The target is a DUF4276 domain-containing protein from Bacillales, and the binder is a nanobody.

Target sequence: MTTRSLKVLIYGEGPTDIGTVDPSGTWDKGCIVKLIERINSNVQLDFISPPRKEEISHIPIIPIRGRKKFRGHGAIINKLVLYGRKKHFNYDLVIYYGDTDKEAGAKNTRLNAKKESEEAYRQAFEAFDFFQVNGIPVIPLRMLESWLLADPNSFAQAFRRHIQLPNDPEYLWGDKHNPSSNYPKHVLKRVLSQLNQVPSNITFCQIVEHMDLETLKRRCPISFSPFINCAQDKIK

Starting nanobody, numbered like the target by simple position along the chain: EVQLVESGGGLVQTGDSLRLSCAASGSTYFRWRIAWFRQAPGKQRELVARVTFSGRTEYADFAKVRFTISRDTAKQTVYLQMSSLRPEDTAVYYCAVDFLGKLYWGQGTQVTVSS

This is the structural model for those sequences.
């Protein structure tokens, strides 16, 4: 069935969404990796085990032009690419997962969210372009849980029960210290609790397995669409 | 949304020079990857020149010597300076921007080079 294979260097900040490497060195793939594997069934992705944060944290940020250096997501991609070169890895794609997990506060307007997402993706694309690598940035607007909450049918298929989900999942926001708020992790926890499920890599992967990607593009146009457009272009 | 407007095309003679302009809406677009493409009748659209995210310029082989891409940040405009024009340069010239992982196109401007 598989007609093509691509070797992939991947990294993400935040320990669970791309998965964890246990003390034995075994990588337990996270739901983001499973989502990426669904993009093109005709392409097999052979992942290089992701580096730990401490393996890349000491790598210097190099200048783009003159004295200007990469910032934010671009700085992390700088370190990841140089890590891969230091290790002499042979790869076809670089995938960067960025997860900010920060409070929205006074900045949670549609215009500010759009500007923030555009700048985050621009930083990533700037770094990929500078290093001349095929790169795919994966940067949820606030956090991954907003994407997980976007397709009610994925829950119906995964857990065999229909459930109501928020109308506007990409703009969910609330106080992370209040479990009843619209903080996306709390909303997802409450939804899963109604289905007798708990947040875990297993339940997230079940949701991802059944996601309709076109529904995600419609329901999360700010941050999912840039990811999926790039991924569909690069994973061929 | 992304809006690109090309101008500066026209009918010129072999050996002439011509400068094409591309105006991009909004200041954020000039920091994205912007390119010129062309399409001659019956041919596929082909890259002419590109300014990358980092400000590096790239040219198709046929354009390296005769064409120059440049950017005016104050006017938010990208230019294609074409010199020593030949009849085979006759085409519709398109501006494109790579924004958020997708290419957006202008409507094009016609360049016709007579012998």
């Amino acid at each position: 069935m598989t007609t093509r294979s691509l070797k992939v260097l991947i990294y993400g900040e935040g320990p669970t969404d791309i998965g964890t490497v246990d003390p034995s060195g075994t990588w337990d793939k996270g739901c983001i990796v499973k989502l990426i594997e669904r993009i093109n069934s005709n392409v097999q992705l052979d992942f290089i085990s992701p580096p730990r944060k401490e393996e890349i944290s000491h790598i210097p940020i190099i200048p783009i032009r003159g004295r200007k250096k990469f910032r934010g997501h671009g700085a992390i991609i700088n370190k990841l690419v140089l890590y891969g070169r230091k290790k002499h890895f042979n790869y076809d794609l670089v995938i960067y997962y960025g997860d900010t997990d920060k409070e929205a506060g006074a900045k949670n307007t549609r215009l500010n969210a759009k500007k923030e997402s555009e700048e985050a993706y621009r930083q990533a694309f700037e770094a990929f372009d500078f290093f001349q690598v095929n790169g795919i940035p994966v940067i949820p607007l606030r956090m991954l849980e907003s994407w997980l909450l976007a397709d009610p049918n994925s829950f119906a298929q995964a857990f065999r029960r229909h459930i109501q989900l928020p109308n506007d999942p990409e703009y969910l926001w609330g106080d992370k210290h209040n479990p009843s708020s619209n903080y996306p992790k709390h909303v997802l926890k409450r939804v899963l609790s109604q289905l007798n499920q708990v947040p875990s890599n297993i339940t997230f992967c079940q949701i991802v397995e059944h996601m309709d990607l076109e529904t995600l593009k419609r329901r999360c146009p700010i941050s999912f669409s840039p990811f999926i457009n790039c991924a569909q272009d690069k994973i061929k | 949304e992304v809006q690109l407007v090309e101008s500066g095309g026209g009918l010129v003679q072999t050996g002439d020079s011509l400068r094409l302009s591309c105006a991009a809406s909004g200041s954020t677009y000039f920091r994205w990857r912007i390119a010129w493409f062309r399409q001659a009748p019956g041919k596929q659209r082909e890259l002419v020149a590109r300014v990358t995210f980092s400000g590096r310029t790239e040219y198709a082989d046929f354009a390296k010597v005769r064409f120059t891409i440049s950017r005016d940040t104050a006017k938010q405009t990208v230019y294609l300076q074409m010199s020593s024009l030949r009849p085979e340069d006759t085409a519709v010239y398109y501006c494109a921007v790579d924004f958020l992982g997708k290419l957006y196109w202008g409507q094009g401007t016609q360049v016709t080079v007579s012998s």

Every structure and every binding effect described here is computed; none has been measured.

### Trial 1: position 53

Phe53 sits in CDR2, the second binding loop. The edit is proline in place of Phe53, which swaps a large aromatic side chain for a small, rigid one. The starting design has no modelled placement that can be trusted, so what Phe53 touches is unknown. Does proline help?

Prediction: the edit ranks lower than the starting design, which stays the current lead. Proline brings no reliable placement either, so there are no contacts to explain the result. One possible reason is that proline gives up the broad aromatic surface of phenylalanine.

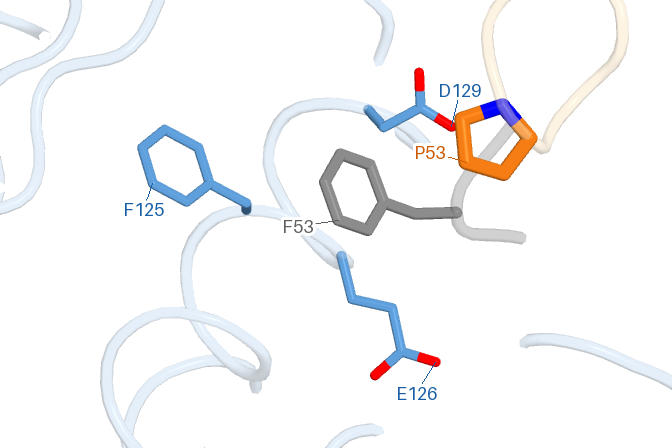
Phe53 (gray) and the proline that replaces it (orange), with target residues Phe125, Glu126 and Asp129 in blue. Only one of the repeated predictions is pictured each time, with dashes for its possible hydrogen bonds; the text follows the consensus of the predictions, so the two can differ.

### Trial 2: positions 52 and 56

Two CDR2 edits come together: tyrosine in place of Thr52 and leucine in place of Arg56. The first adds an aromatic ring, and the second removes a positive charge. The old contacts are still unknown. What does the pair do?

Prediction: predicted binding is weaker, and the starting design remains the current lead. The model still offers no dependable contacts. Losing the positive charge of Arg56 may matter on a target with acidic residues, but the two edits are not separated here.

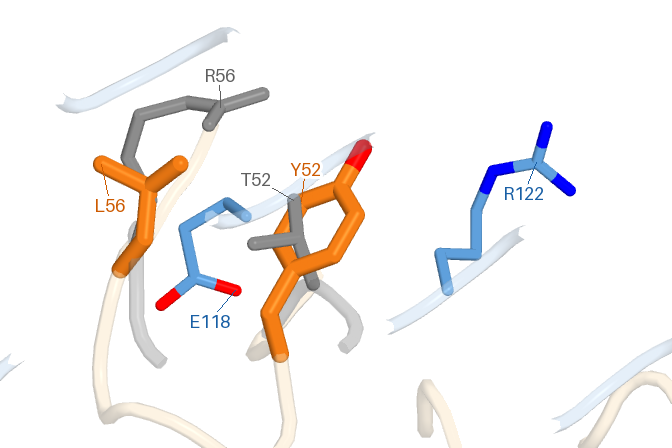
Tyrosine in place of Thr52 and leucine in place of Arg56, with the old binder laid onto the new pose, near target residues Glu118 and Arg122.

### Trial 3: position 99

Phe99 lies in CDR3, the third binding loop. The edit is tyrosine in place of Phe99, which keeps the aromatic ring and adds a hydroxyl group. The old residue's contacts cannot be read with confidence. How much can one hydroxyl change?

Prediction: the edit ranks far higher and becomes the current lead, so Tyr99 is carried forward. A credible interface now appears, in which the binder's Tyr99 hydrogen-bonds to the target's Glu118 and rests against it. The likely reason is that the hydroxyl gives this acidic residue a polar partner, which phenylalanine cannot do.

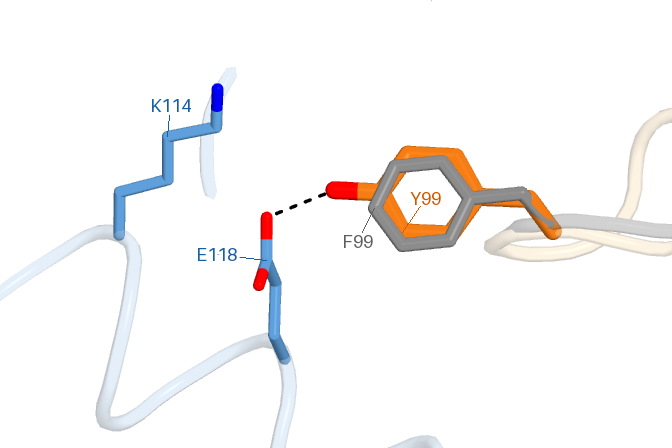
Tyrosine in place of Phe99, near target residues Lys114 and Glu118.

### Trial 4: position 52

The edit is alanine in place of Thr52 in CDR2, a trim that removes the hydroxyl. In the current lead, Thr52 makes only slight contact with the target's Asp129. Is the threonine needed?

Prediction: the edit is predicted to be neutral, and the current lead keeps Thr52. Alanine touches Asp129 as lightly as threonine did. With so little contact at stake, there was probably little to lose in this pose.

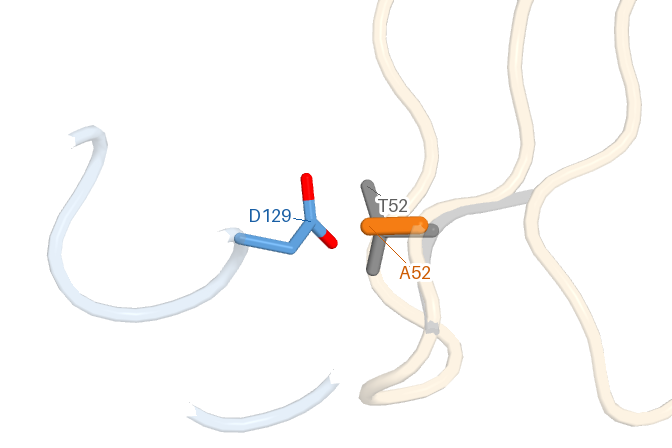
Alanine in place of Thr52, beside target residue Asp129.

### Trial 5: positions 54 and 55

Two neighboring CDR2 edits are made together: glycine in place of Ser54 and aspartate in place of Gly55. Ser54 hydrogen-bonds to the target's Arg65 through its backbone, while Gly55 only grazes Arg65. What follows from removing one side chain and adding a negative one next door?

Prediction: the predicted effect is positive, and both edits join the current lead. Gly54 keeps the backbone hydrogen bond, and Asp55 still only grazes Arg65. Nearby, Thr52 now packs against Asp129 and Arg56 forms a salt bridge with it, while Phe53 loses a backbone hydrogen bond to that same residue. The new salt bridge may account for much of the gain, though the trial cannot say which edit brings it about.

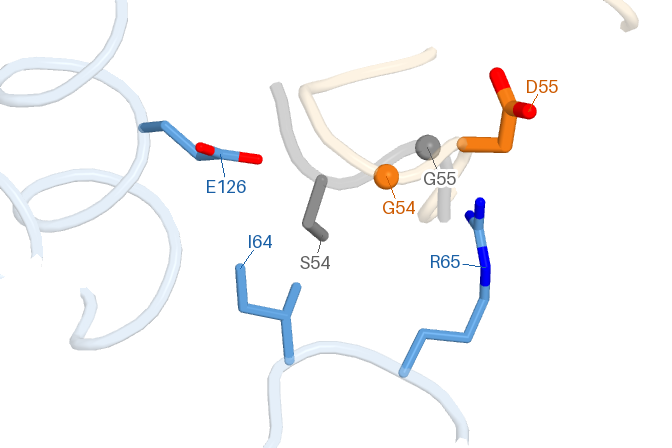
Glycine in place of Ser54 and aspartate in place of Gly55, near target residues Ile64, Arg65 and Glu126.

### Trial 6: positions 52 and 101

The edits are lysine in place of Thr52 in CDR2 and phenylalanine in place of Gly101 in CDR3. In the current lead, Thr52 hydrogen-bonds to Asp129 and packs on it. Gly101 lies lightly against the target's Phe125, Pro226, Asn229 and Cys230. Can these places use a positive charge and a large ring?

Prediction: the pair ranks far lower, and the current lead is unchanged. The trusted placement is lost, so no new contacts can be described. Phenylalanine may be too bulky where glycine already sits close to the target, but lysine's share remains unknown.

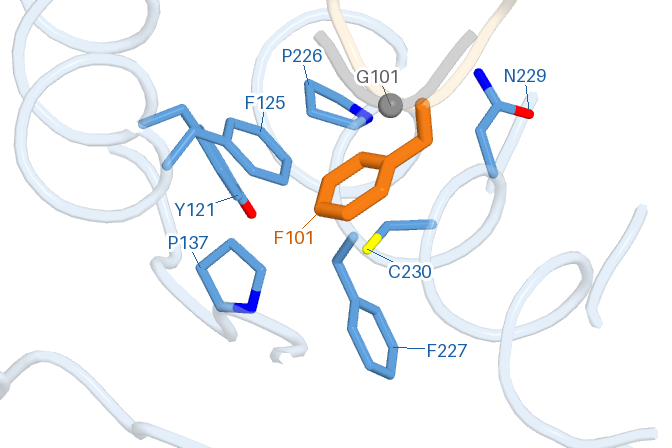
Phenylalanine in place of Gly101, with the variant laid onto the earlier design's pose, near target residues Phe125, Pro226, Asn229 and Cys230.

### Trial 7: position 33

Arg33, in CDR1, forms a salt bridge with the target's Asp129. The edit is histidine in place of Arg33. Is histidine a good enough stand-in?

Prediction: predicted binding is much weaker, and Arg33 stays. No confident set of contacts survives. Histidine is shorter and mostly uncharged at neutral pH, so it is probably a poorer partner for an aspartate.

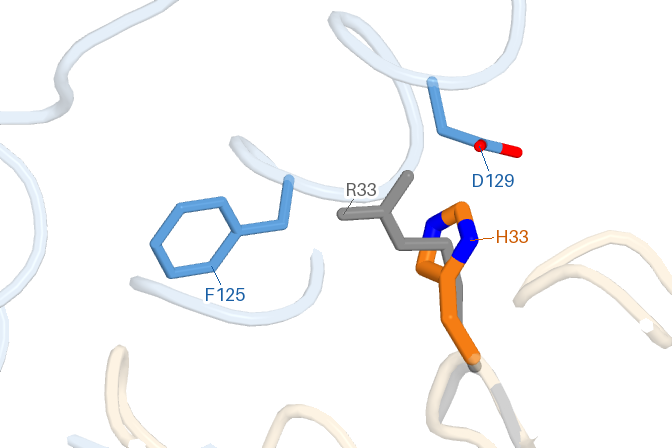
Histidine in place of Arg33, with the variant laid onto the earlier design's pose, near target residues Phe125 and Asp129.

### Trial 8: position 54

The edit is aspartate in place of Gly54 in CDR2. Gly54 touches Arg65 through a backbone hydrogen bond. A negative side chain might appeal to that arginine, but what else is close by?

Prediction: the edit is predicted to be strongly deleterious, and the current lead keeps Gly54. Asp54 does pack against Arg65, but the backbone hydrogen bond is gone, and so is Thr52's hydrogen bond to Asp129. The new side chain also sits near Asp129, and repulsion between the two negative charges is a likely cause.

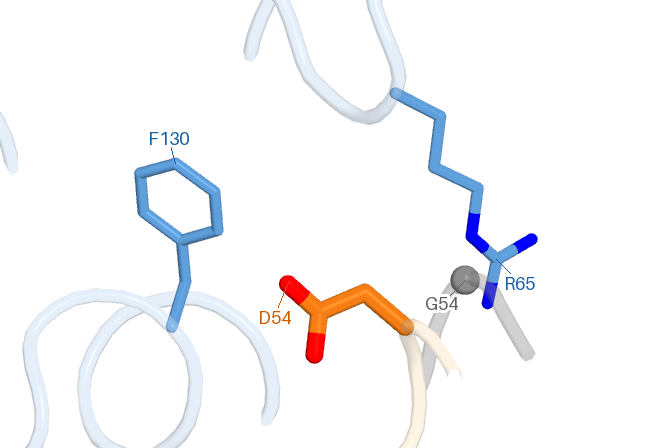
Aspartate in place of Gly54, near target residues Arg65 and Phe130.

### Trial 9: position 101

The edit is aspartate in place of Gly101 in CDR3. As before, the glycine lies lightly against Phe125, Pro226, Asn229 and Cys230 of the target. Would a smaller, charged side chain be accepted here?

Prediction: the edit ranks far lower, so Gly101 stays. The model no longer gives a trustworthy interface. A charged group beside phenylalanine and proline is probably unwelcome, and any side chain takes up more room than glycine.

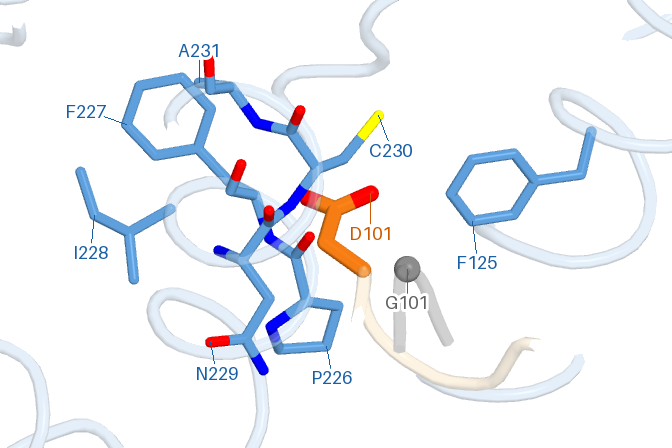
Aspartate in place of Gly101, with the variant laid onto the earlier design's pose, near target residues Phe125, Pro226, Asn229 and Cys230.

### Trial 10: positions 52 and 54

Serine in place of Thr52 is combined with aspartate in place of Gly54. Thr52 hydrogen-bonds to Asp129 and packs on it, and Gly54 holds Arg65 through its backbone. Serine keeps a hydroxyl but drops a methyl group. Does the combination work?

Prediction: the predicted effect is strongly negative, and neither edit is kept. Ser52 retains the hydrogen bond but not the packing. Asp54 keeps the backbone hydrogen bond and packs on Ile64 and Arg65, yet it again lies close to Asp129. That clash of like charges is the plausible culprit, since aspartate at 54 also fared badly alone; serine's own effect is not isolated.

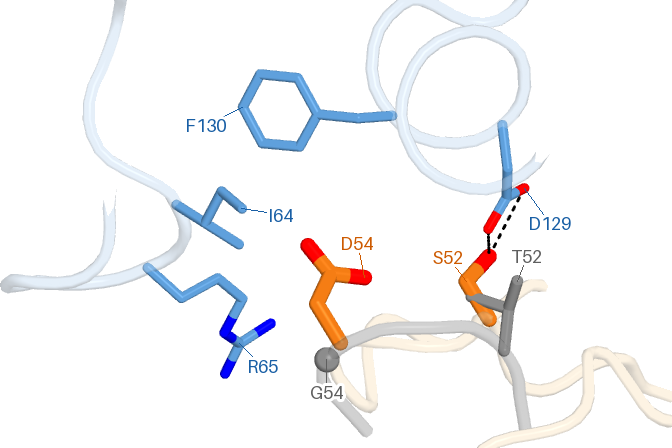
Serine in place of Thr52 and aspartate in place of Gly54, near target residues Ile64, Arg65, Asp129 and Phe130.

### Trial 11: position 99

The edit is phenylalanine in place of Tyr99, which removes only the hydroxyl. Tyr99 hydrogen-bonds to Glu118 and packs on it. Now that CDR2 has changed, does the hydroxyl still matter?

Prediction: predicted binding is much weaker, and Tyr99 stays. Phe99 still packs on Glu118, but the hydrogen bond is gone. Since the ring remains, the missing hydroxyl is the likely reason.

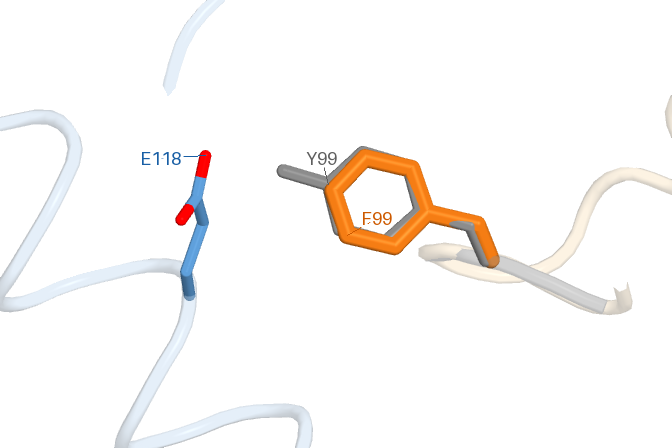
Phenylalanine in place of Tyr99, beside target residue Glu118.

### Trial 12: position 32

Trp32, in CDR1, packs on the target's Tyr121, Arg122 and Phe125. The edit is isoleucine in place of Trp32, still greasy but smaller and not aromatic. Is greasiness enough?

Prediction: the edit ranks far lower, and Trp32 is retained. The confident interface disappears. Isoleucine probably cannot match tryptophan's wide, flat surface against these residues.

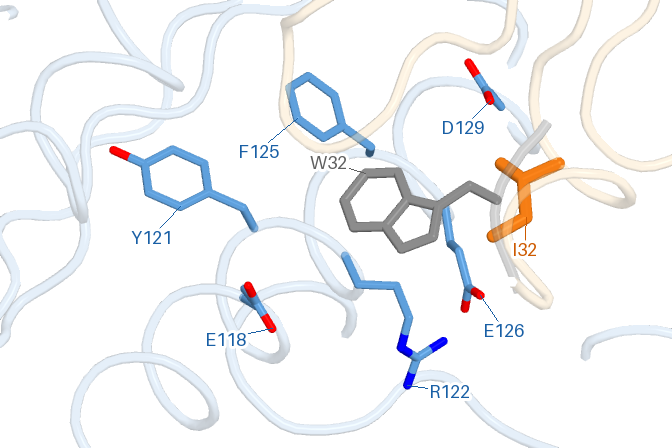
Isoleucine in place of Trp32, near target residues Tyr121, Arg122 and Phe125.

### Trial 13: positions 31 and 53

The edits are lysine in place of Arg31 in CDR1 and tyrosine in place of Phe53 in CDR2. Arg31 forms a salt bridge with Glu119 and packs on Arg122, despite the like charge there. Phe53 packs on Arg122, Phe125, Glu126 and Asp129. Both edits are conservative, so what is at risk?

Prediction: the pair ranks lower, and the current lead stands. Tyr53 packs on the same four residues, but Lys31 only brushes Arg122 and has no salt bridge to Glu119. Thr52 also loses its hydrogen bond to Asp129. The lost salt bridge may explain the drop, though the edits are not tested apart.

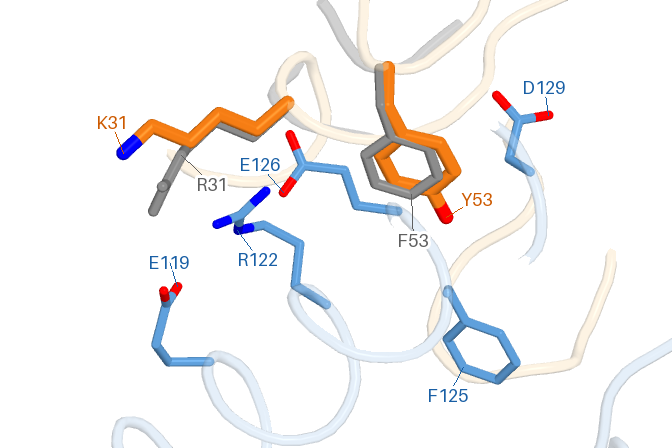
Lysine in place of Arg31 and tyrosine in place of Phe53, near target residues Glu119, Arg122, Phe125, Glu126 and Asp129.

### Trial 14: positions 34 and 53

Tyrosine in place of Phe53 now comes with arginine in place of Ile34 in CDR1. Ile34 has no steady contact with the target, while Phe53 packs on Arg122, Phe125, Glu126 and Asp129. Can a residue that stays off the target still matter?

Prediction: the pair is predicted to be strongly deleterious, and neither edit is carried forward. No reliable contacts remain at either position. The contacts do not explain why, and the two edits cannot be told apart.

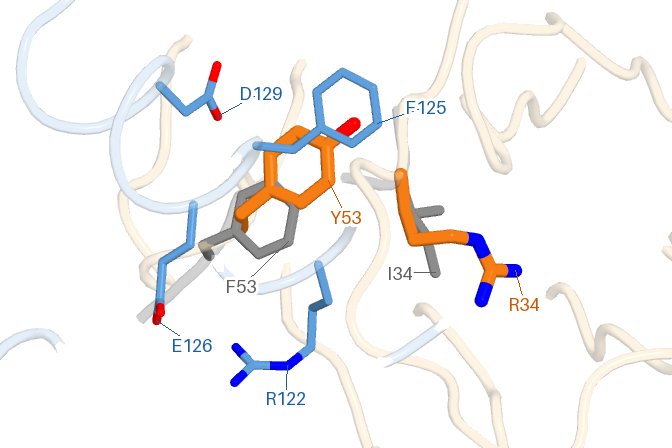
Arginine in place of Ile34 and tyrosine in place of Phe53, near target residues Arg122, Phe125, Glu126 and Asp129.

### Trial 15: positions 31 and 34

Lysine in place of Arg31 is paired with arginine in place of Ile34, both in CDR1. Arg31 holds Glu119 and packs on Arg122; Ile34 has no steady contact. Does moving the arginine along the loop preserve its role?

Prediction: predicted binding is weaker, and the current lead is unchanged. Neither new residue has a steady contact with the target. Lys102 gains packing on Asn229, but Thr52 loses its hydrogen bond to Asp129. The missing salt bridge to Glu119 is a reasonable suspect, with the share of each edit unresolved.

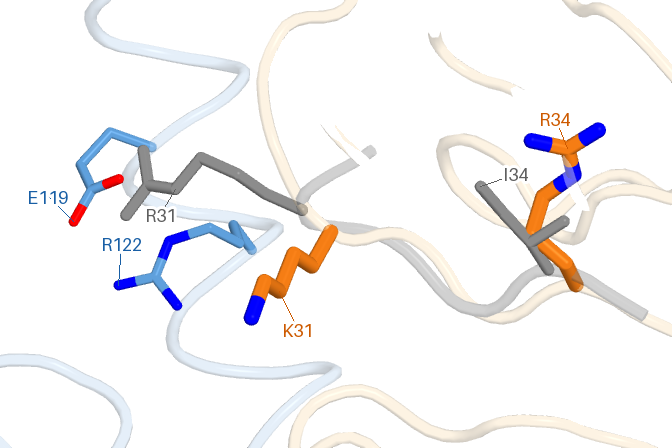
Lysine in place of Arg31 and arginine in place of Ile34, near target residues Glu119 and Arg122.

### Trial 16: position 99

The edit is serine in place of Tyr99 in CDR3. It keeps a hydroxyl but loses the ring. Tyr99 both hydrogen-bonds to Glu118 and packs on it. Is a hydroxyl alone sufficient?

Prediction: the edit ranks far lower, and Tyr99 stays. No dependable interface is left. Serine is probably too small to supply the packing or to bring its hydroxyl to Glu118.

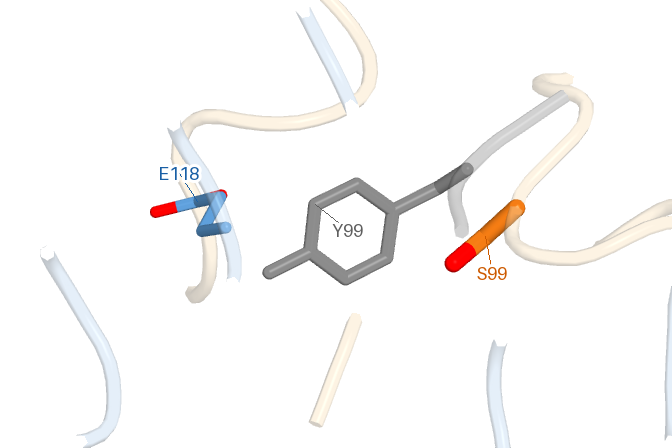
Serine in place of Tyr99, with the variant laid onto the earlier design's pose, beside target residue Glu118.

### Trial 17: position 99

The edit is aspartate in place of Tyr99, the residue that bonds to and packs on Glu118. What happens when an acidic side chain takes its place?

Prediction: the predicted effect is strongly negative, and the current lead keeps Tyr99. Confidence in the placement is lost. Aspartate lacks the ring, and its negative charge would likely be repelled by Glu118.

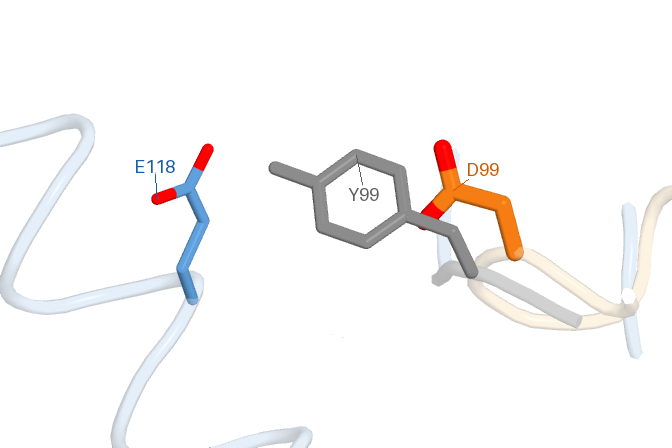
Aspartate in place of Tyr99, beside target residue Glu118.

### What this target wants from a binder

The best design overall carries three edits to the start: tyrosine in place of Phe99, glycine in place of Ser54 and aspartate in place of Gly55. It ranks far higher than the start, though its modelled interface is only moderately confident.

Best design: EVQLVESGGGLVQTGDSLRLSCAASGSTYFRWRIAWFRQAPGKQRELVARVTFGDRTEYADFAKVRFTISRDTAKQTVYLQMSSLRPEDTAVYYCAVDYLGKLYWGQGTQVTVSS

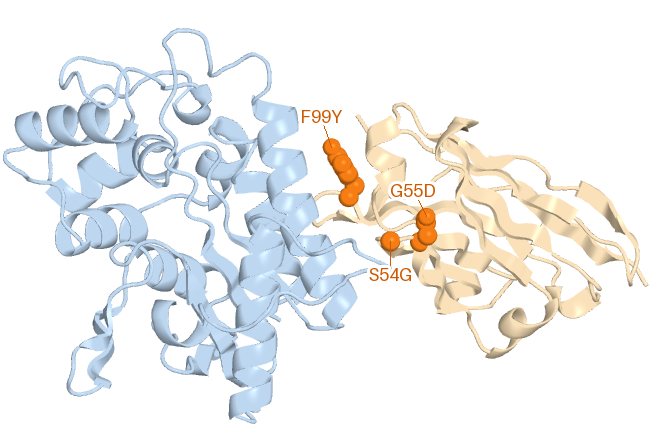
The whole complex, with the target in pale blue, the binder in pale orange and the side chains that differ from the start as orange spheres.

The predictions favor a binder that answers the target's acidic residues. At 99, they favor a side chain with both a ring and a hydroxyl, facing Glu118: phenylalanine, serine and aspartate all rank far lower. At 33, they favor arginine for Asp129, which Arg56 also pairs with. Arginine at 31 looks useful for Glu119, but lysine there was tried only alongside other edits.

They also favor broad aromatic surface. Trp32 covers Tyr121, Arg122 and Phe125, and isoleucine does not replace it. Phe53 packs nearby; proline ranked lower there in the starting design, while tyrosine was never tested alone.

Small residues suit the tight spots. Glycine is favored at 54, where aspartate comes too near Asp129, and at 101, where aspartate fails alone and phenylalanine fails alongside another edit. Position 52 is less settled: alanine was neutral before the CDR2 change, and nothing has been tested there alone since.

What to avoid, then, is negative charge facing Glu118 or Asp129, added bulk at 101, and the loss of the arginine at 33 or the aromatic rings at 32 and 99.